# Side-chain replacements in a minibinder against LppJ

The target is the lipoprotein LppJ, from Mycobacteriaceae.

Target sequence: MSDDQTKAQVIEPAKQIVAAANLEGVSGAFSFASCNDQGDSPYQGTVTLSFLIHGDPDTYFQHVRVAMIAHGWNTGAPPGQHYHGATLNRAGVTASTSFLPSDHGYGQIILDGECRNTSNHKGDGQWININDQLAAG

Starting minibinder, 90 residues: GVLYLKNREELERVARGVLFAVGERYDRSLAYRILNAIRRRFAAVRYENAEIPVQRVVELLRMIQDDLGIPDDMLDELIRRFRERAAELQ

Computed backbone of the complex, before any changes:
Amino acid sequence: MSDDQTKAQVIEPAKQIVAAANLEGVSGAFSFASCNDQGDSPYQGTVTLSFLIHGDPDTYFQHVRVAMIAHGWNTGAPPGQHYHGATLNRAGVTASTSFLPSDHGYGQIILDGECRNTSNHKGDGQWININDQLAAG
Amino acid sequence: GVLYLKNREELERVARGVLFAVGERYDRSLAYRILNAIRRRFAAVRYENAEIPVQRVVELLRMIQDDLGIPDDMLDELIRRFRERAAELQ
């Protein structure tokens, strides 16, 4: 999987979620993440999506989950990939939702792609701002 | 007072140091997974120039403890080191 395909694999679903759930106050970042404990190939794409929570957090995340399921996301995520809240998957991408009380009304979705990028990203620990892509609705 | 890190860059620098030291003592692979969880949680642009209370890192570590299989003694050492490093920087 090329670098561009690796980015698209997680950025395109992030755009879909923003639109489908009508998320507001959105910001996001992309990184290549090593799929091993050595920091080596292979790599997966990862996106962190942040957005405003309106009203009760549990109720709001349920509405987000319902919108995602209506757009092809499934509840059969593998065990052990949870960070809190529901895990959904679609086309090899895992989406994990979370909310921390100290986040002041912001929620988070983390999207992780497939471990199929074999380019050299060792030392590429920088987050790439993708807000412009997320706003291109 | 309240222990904090002054921005995302400082948080990442402290986290790398803490997880390197704890990983050498306990489990390098687990420490790398913990470091990545911290980096992902605070990747949003709104944290770039915002102070991050150490308590937010502690909340995250407690939240992911069972999912990642973090031993209690390793968790205690992580929390202690984060607090110590934040206190040194203030």
């Amino acid at each position: 999987m090329s670098d561009d395909q690796t980015k698209a694999q997680v950025i395109e679903p992030a755009k879909q979620i923003v639109a489908a759930a009508n998320l507001e106050g959105v910001s996001g970042a992309f990184s290549f993440a090593s799929c091993n404990d050595q920091g080596d190939s292979p790599y997966q794409g990862t996106v962190t999506l942040s957005f405003l929570i309106h009203g009760d957090p549990d109720t709001y995340f349920q509405h987000v989950r319902v919108a995602m399921i209506a757009h092809g996301w499934n509840t059969g995520a593998p065990p052990g990939q949870h960070y809190h809240g529901a895990t959904l998957n679609r086309a090899g991408v895992t989406a994990s939702t979370s909310f921390l009380p100290s986040d002041h009304g912001y929620g988070q979705i983390i999207l992780d792609g497939e471990c199929r990028n074999t380019s050299n990203h060792k030392g590429d620990g920088q987050w790439i701002n993708i807000n412009d892509q997320l706003a291109a609705g | 007072g309240v222990l904090y890190l002054k921005n995302r860059e400082e948080l990442e620098r402290v986290a790398r140091g803490v997880l390197f030291a704890v990983g050498e003592r306990y489990d390098r692979s687990l420490a790398y997974r913990i470091l990545n969880a911290i980096r992902r949680r605070f990747a949003a642009v709104r944290y770039e120039n915002a102070e991050i209370p150490v308590q937010r890192v502690v909340e995250l570590l407690r939240m992911i403890q069972d999912d990642l299989g973090i031993p209690d003694d390793m968790l205690d050492e992580l929390i202690r080191r984060f607090r110590e490093r934040a206190a040194e920087l203030q």

All structures and binding effects here come from computation, and none has been measured.

## Helix 2

Is the predicted effect of R40M on affinity enhancing, neutral or detrimental? Detrimental. In the parent sequence, meaning the best design so far, R40 on the binder's second helix forms a salt bridge with target D112, lies against I110 and W127, and hydrogen bonds through its backbone to T48 and Q108. Methionine offers a long nonpolar chain but no charge, which may be why the mutant has no reliable predicted pose.

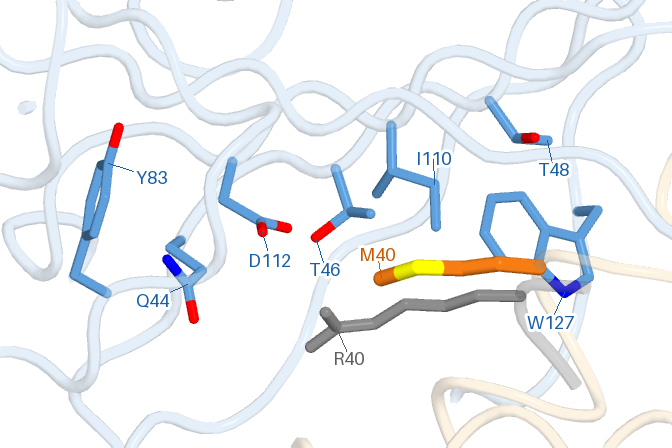
R40M near target I110, D112 and W127, with the old side chain in gray, the new one in orange and target residues in blue. Each close-up shows one of several predicted models, with close polar atoms joined by dashes; the discussion ignores those that don't recur across predictions.

How would S29M change the interaction with the target? It likely wouldn't, according to the prediction. Binder S29 hydrogen bonds to target D37, while methionine gives up that bond and rests against N36 and D37. The added contact may offset the loss, and the parent sequence keeps its serine.

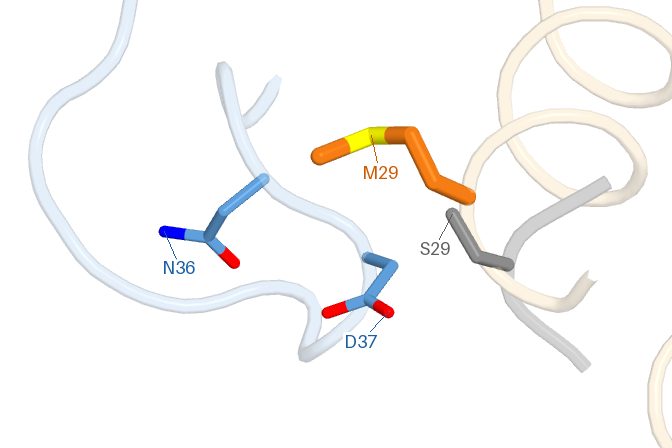
S29M beside target N36 and D37.

Is the R40N mutant a stronger or weaker binder than the parent sequence? Weaker, as computed, and it cannot be placed on the target with confidence. Asparagine is polar but short and neutral, so it cannot form arginine's salt bridge with target D112 and probably covers less of I110 and W127.

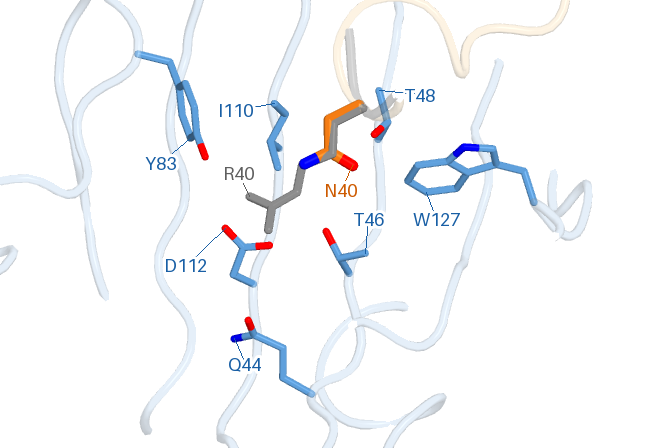
R40N laid onto the parent's pose, near target I110, D112 and W127.

Does R40P enhance affinity, reduce it or leave it alone? It is predicted to reduce it, and no dependable complex emerges. Proline lacks the charge that pairs with target D112. It also has no backbone amide hydrogen, so it may distort helix 2 just where the binder's backbone bonds to target T48 and Q108.

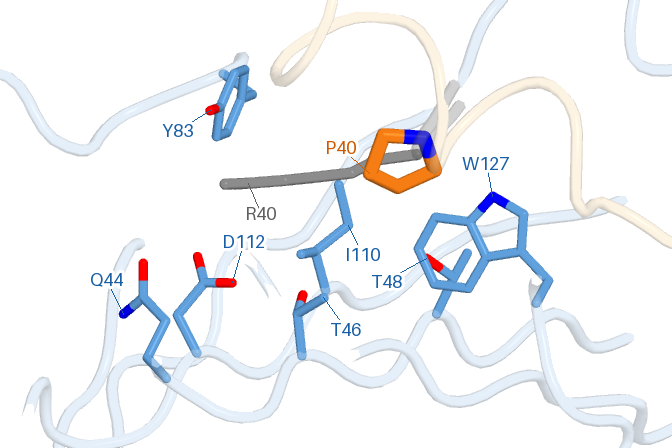
R40P overlaid on the parent's pose, with target T48, I110, D112 and W127.

What would A43W do to the interaction? It is expected to weaken it. Binder A43, at the end of helix 2, fits its methyl group against target T48 and W127. The mutant has no convincing bound arrangement, plausibly because tryptophan's large ring system cannot fit where the helix comes so close to the target.

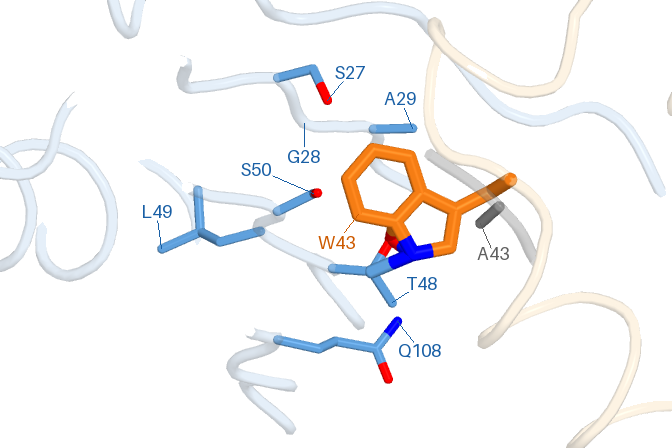
A43W among target S27, A29, T48, S50 and Q108.

## Helix 3 and the target's S102 loop

Does E59Y make a stronger or weaker binder? A weaker one, by prediction. E59, on the binder's third helix, hydrogen bonds to S102 in a target loop. Tyrosine can hydrogen bond too, but its hydroxyl sits at the tip of a rigid ring and may miss the serine. The mutant's placement is too uncertain to confirm this.

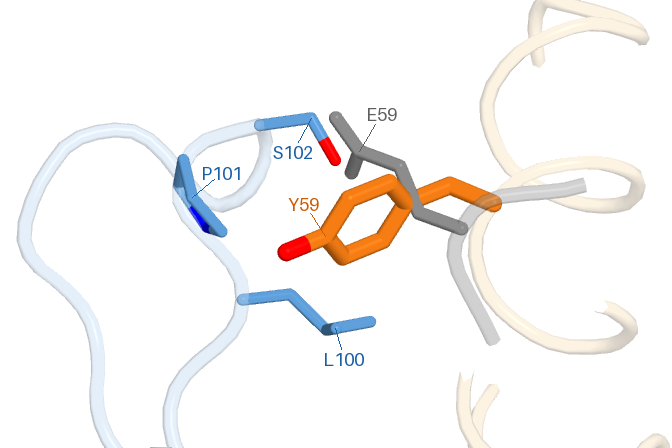
E59Y next to target L100, P101 and S102.

Would E59L count as enhancing, neutral or detrimental? Detrimental to modelled affinity, again without a trustworthy pose. Leucine is closer to glutamate in size, but its side chain cannot hydrogen bond to target S102. That suggests the polar contact matters here, even with the target's nonpolar L100 and P101 nearby.

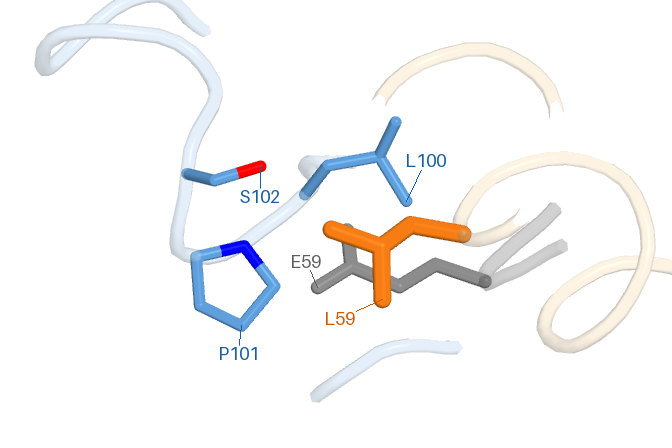
E59L facing target L100, P101 and S102.

## The end of helix 2 and the adjoining loop

How would A43S affect binding? The prediction is that it would weaken it, with no clear binding mode. Serine adds only a hydroxyl to the alanine that touches target T48 and W127, so bulk is an unlikely explanation. Burying a polar group without a good partner costs energy, and that may be the trouble here.

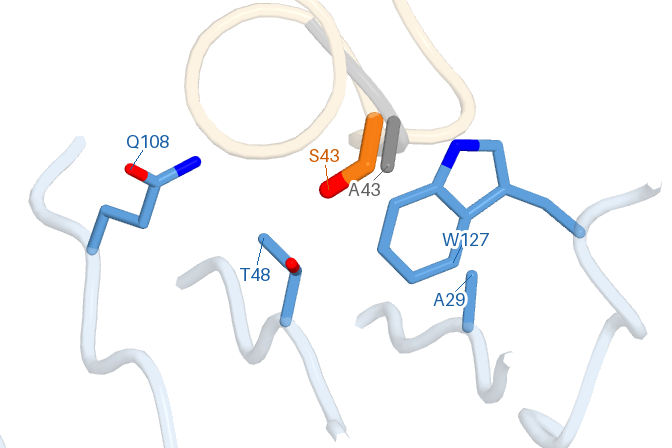
A43S laid onto the parent's pose, near target A29, T48, Q108 and W127.

Is R46N stronger or weaker than the parent sequence? Weaker in predicted binding. R46, in the binder loop after helix 2, hydrogen bonds to target S50 and leans on Y106. Asparagine is probably too short to do the same, and the mutant finds no well-defined position. The starting design is still the parent sequence.

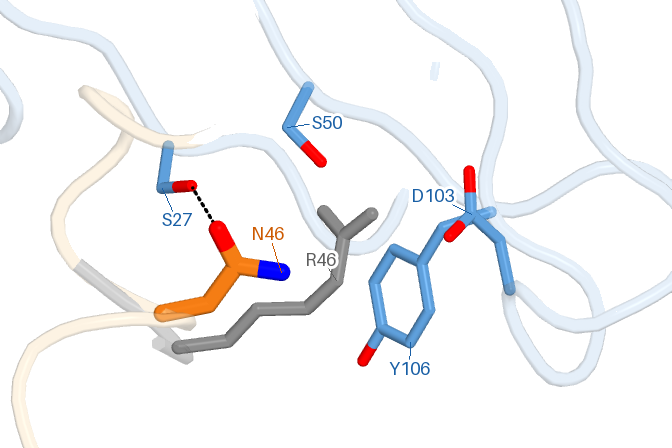
R46N with target S27, S50, D103 and Y106.

Is R40K enhancing, neutral or detrimental? Enhancing, as computed, and it becomes the new parent sequence. Lysine keeps the salt bridge with target D112, the contacts with I110 and W127, and the backbone hydrogen bond to Q108. It loses the backbone bond to target T48 and picks up contact with T46. Unlike methionine, asparagine and proline, it preserves a positive charge on a long nonpolar stem, and its smaller tip may fit this site more easily than arginine's.

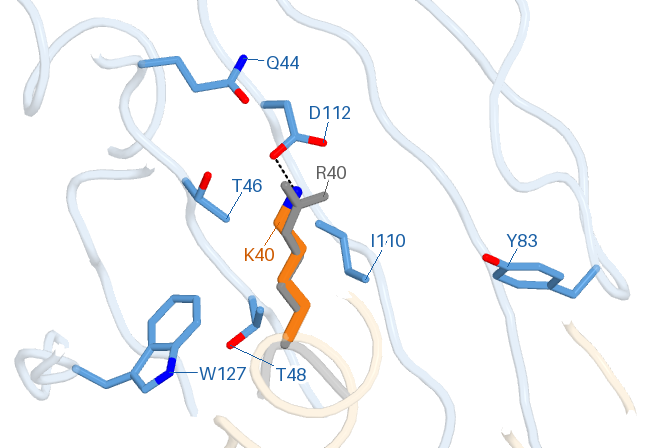
R40K among target T46, T48, I110, D112 and W127.

How would R46K change the interaction, now that K40 is in place? It is predicted to weaken it greatly, and the parent sequence keeps R46. The mutant retains the charge yet has no credible pose, so charge alone seems insufficient. Arginine's flat guanidinium group may be needed to bond with target S50 while lying against Y106, a combination that neither lysine nor asparagine readily offers.

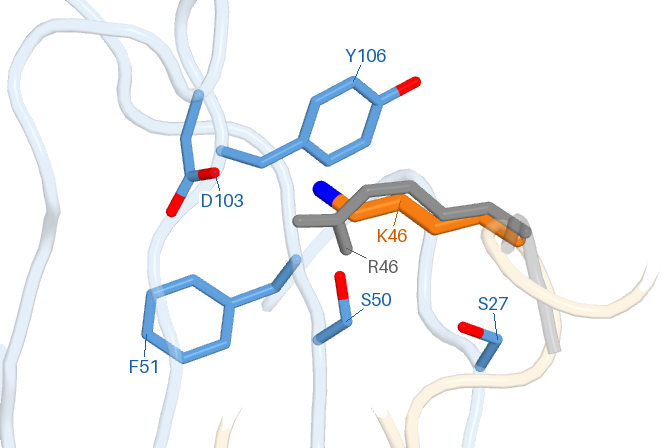
R46K overlaid on the parent's pose, with target S27, S50, D103 and Y106.

## Helix 3 and the loop before it

Is the R56M mutant a stronger or weaker binder than the parent sequence? Far stronger, by prediction, and the replacement is carried forward with R40K. In the parent, R56 on binder helix 3 hydrogen bonds to the backbone of target S102 and forms a salt bridge with D103. Methionine trades these for close packing against target L100, S102 and D103. Exposed polar bonds compete with water, so covering the nonpolar L100 may be worth more.

Contacts shift elsewhere too. Binder R33 gains a salt bridge with target D37, while binder A44 touches target S27 and the backbone of binder V45 hydrogen bonds to that same serine. Binder K40 loses its backbone bond to target Q108, and binder A43 loses contact with target T48. Some of the gain may come from this broader reseating.

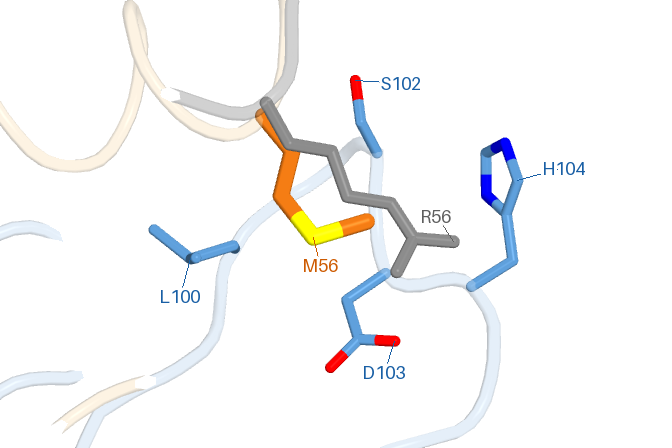
R56M beside target L100, S102, D103 and H104.

Does V45P help affinity, hurt it or make no difference? It is predicted to help, so the parent sequence now carries R40K/V45P/R56M. Proline gives up the backbone hydrogen bond from binder V45 to target S27 and settles against target S27, G28 and N129, while binder K40 loses contact with target T46. The new packing probably contributes, and the proline ring may also hold the loop in a shape suited to binding.

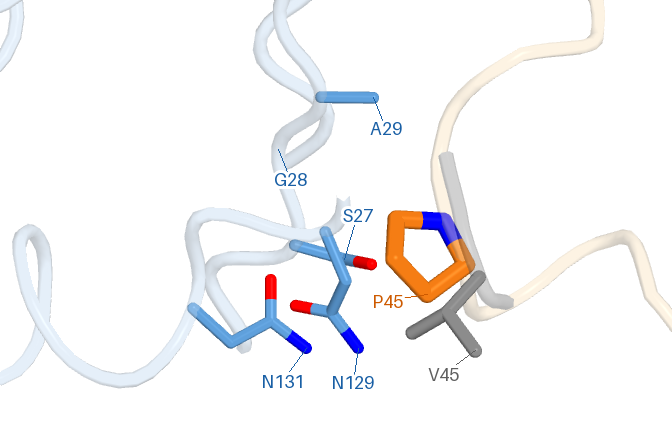
V45P near target S27, G28 and N129.

## Across helices 2 and 3

What would K40R, a return to arginine, do to the interaction? Likely nothing, as modelled, and K40 stays. Both side chains lie against target I110 and W127 and pair with D112. Lysine's earlier advantage does not show in this background, perhaps because its extra contact with target T46 is gone. The value of a replacement can depend on the rest of the sequence.

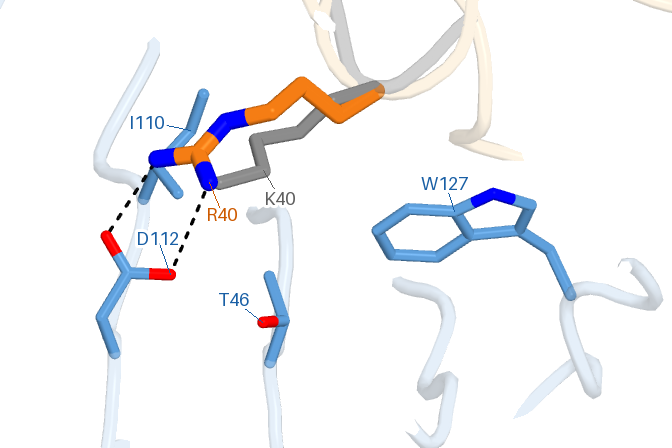
K40R with target T46, I110, D112 and W127.

Does the E59W mutant bind more strongly or more weakly than the parent sequence? Far more weakly, in the prediction, so it is dropped. Binder E59 touches target P101 and S102 and hydrogen bonds to both the backbone and side chain of that serine. Tryptophan keeps only the contact with P101. Elsewhere, binder R41 loses a hydrogen bond to target Q108, and binder R39 gains one to the backbone of target G125. As with tyrosine and leucine, losing glutamate's hold on the serine is the likely cost.

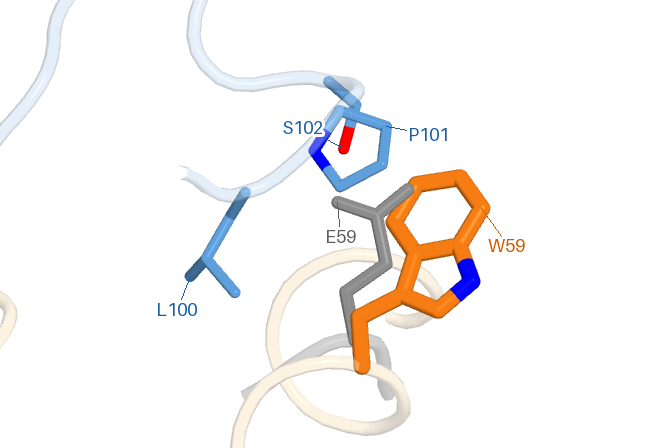
E59W alongside target L100, P101 and S102.

Is S29K enhancing, neutral or detrimental? Neutral for computed affinity, and S29 is retained. A positive charge near target D37 might seem attractive, but the lysine only grazes that aspartate, whereas serine hydrogen bonds to it. Together with the methionine mutant, this suggests that little depends on that bond.

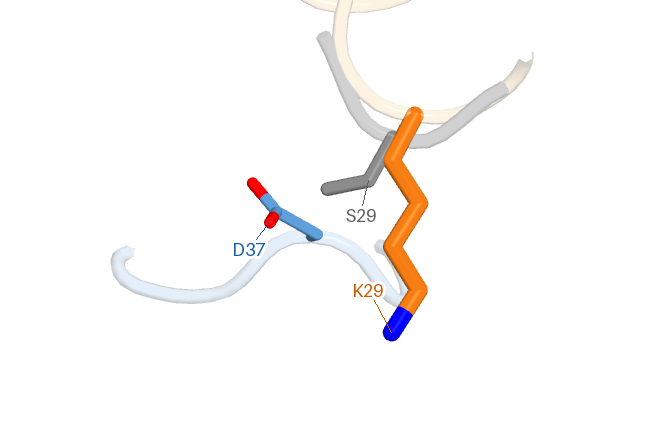
S29K next to target D37.

How would R41T change the interaction? It is expected to leave it about the same, and the parent sequence keeps R41. This helix 2 arginine rests on target L100 and Q108 and hydrogen bonds to Q108 through both side chain and backbone. Threonine keeps only the backbone bond, while binder K40 gains a backbone bond to target T48. The new bond may compensate, or the backbone may matter more here than the side chain.

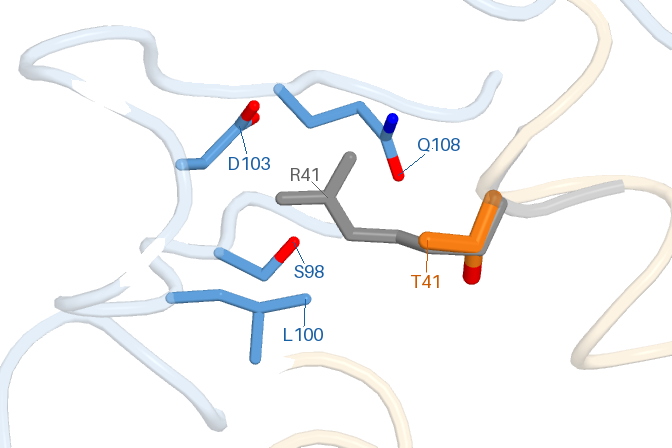
R41T near target S98, L100, D103 and Q108.

## What LppJ wants from a binder

The best design overall carries R40K/V45P/R56M. It is predicted to bind far better than the start, and its interface is modelled with confidence.

Final sequence: GVLYLKNREELERVARGVLFAVGERYDRSLAYRILNAIRKRFAAPRYENAEIPVQMVVELLRMIQDDLGIPDDMLDELIRRFRERAAELQ

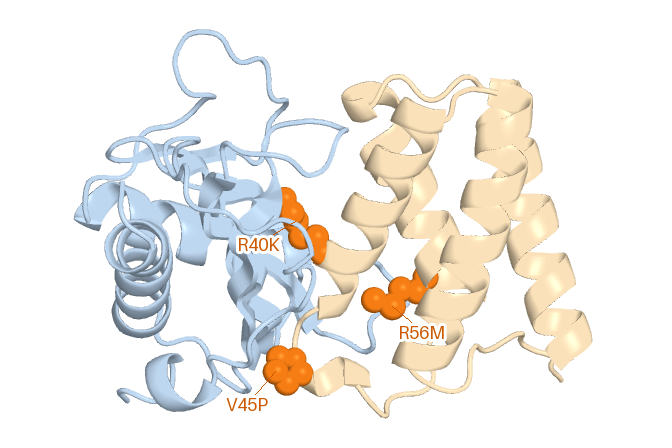
The final complex, with the target in pale blue, the binder in pale orange and the side chains changed by R40K/V45P/R56M as orange spheres.

On helix 2, the predictions favor a long, positive side chain at binder position 40 to cross target I110 and W127 and pair with D112. Lysine and arginine serve about equally in the final background. Position 43, against target W127, does better with small, nonpolar alanine than with tryptophan or serine.

In the binder's loop, they favor proline at 45 against target S27, G28 and N129, and arginine at 46 to engage target S50, D103 and Y106. On helix 3, the target's S102 loop calls for both nonpolar packing, from methionine at 56, and hydrogen bonding, from glutamate at 59.

Binder positions 29 and 41 tolerate the replacements tried. The changes to avoid, on these predictions, are removing the charge at 40, adding bulk or polarity at 43, exchanging arginine at 46 even for lysine, and putting an aromatic or hydrophobic side chain at 59.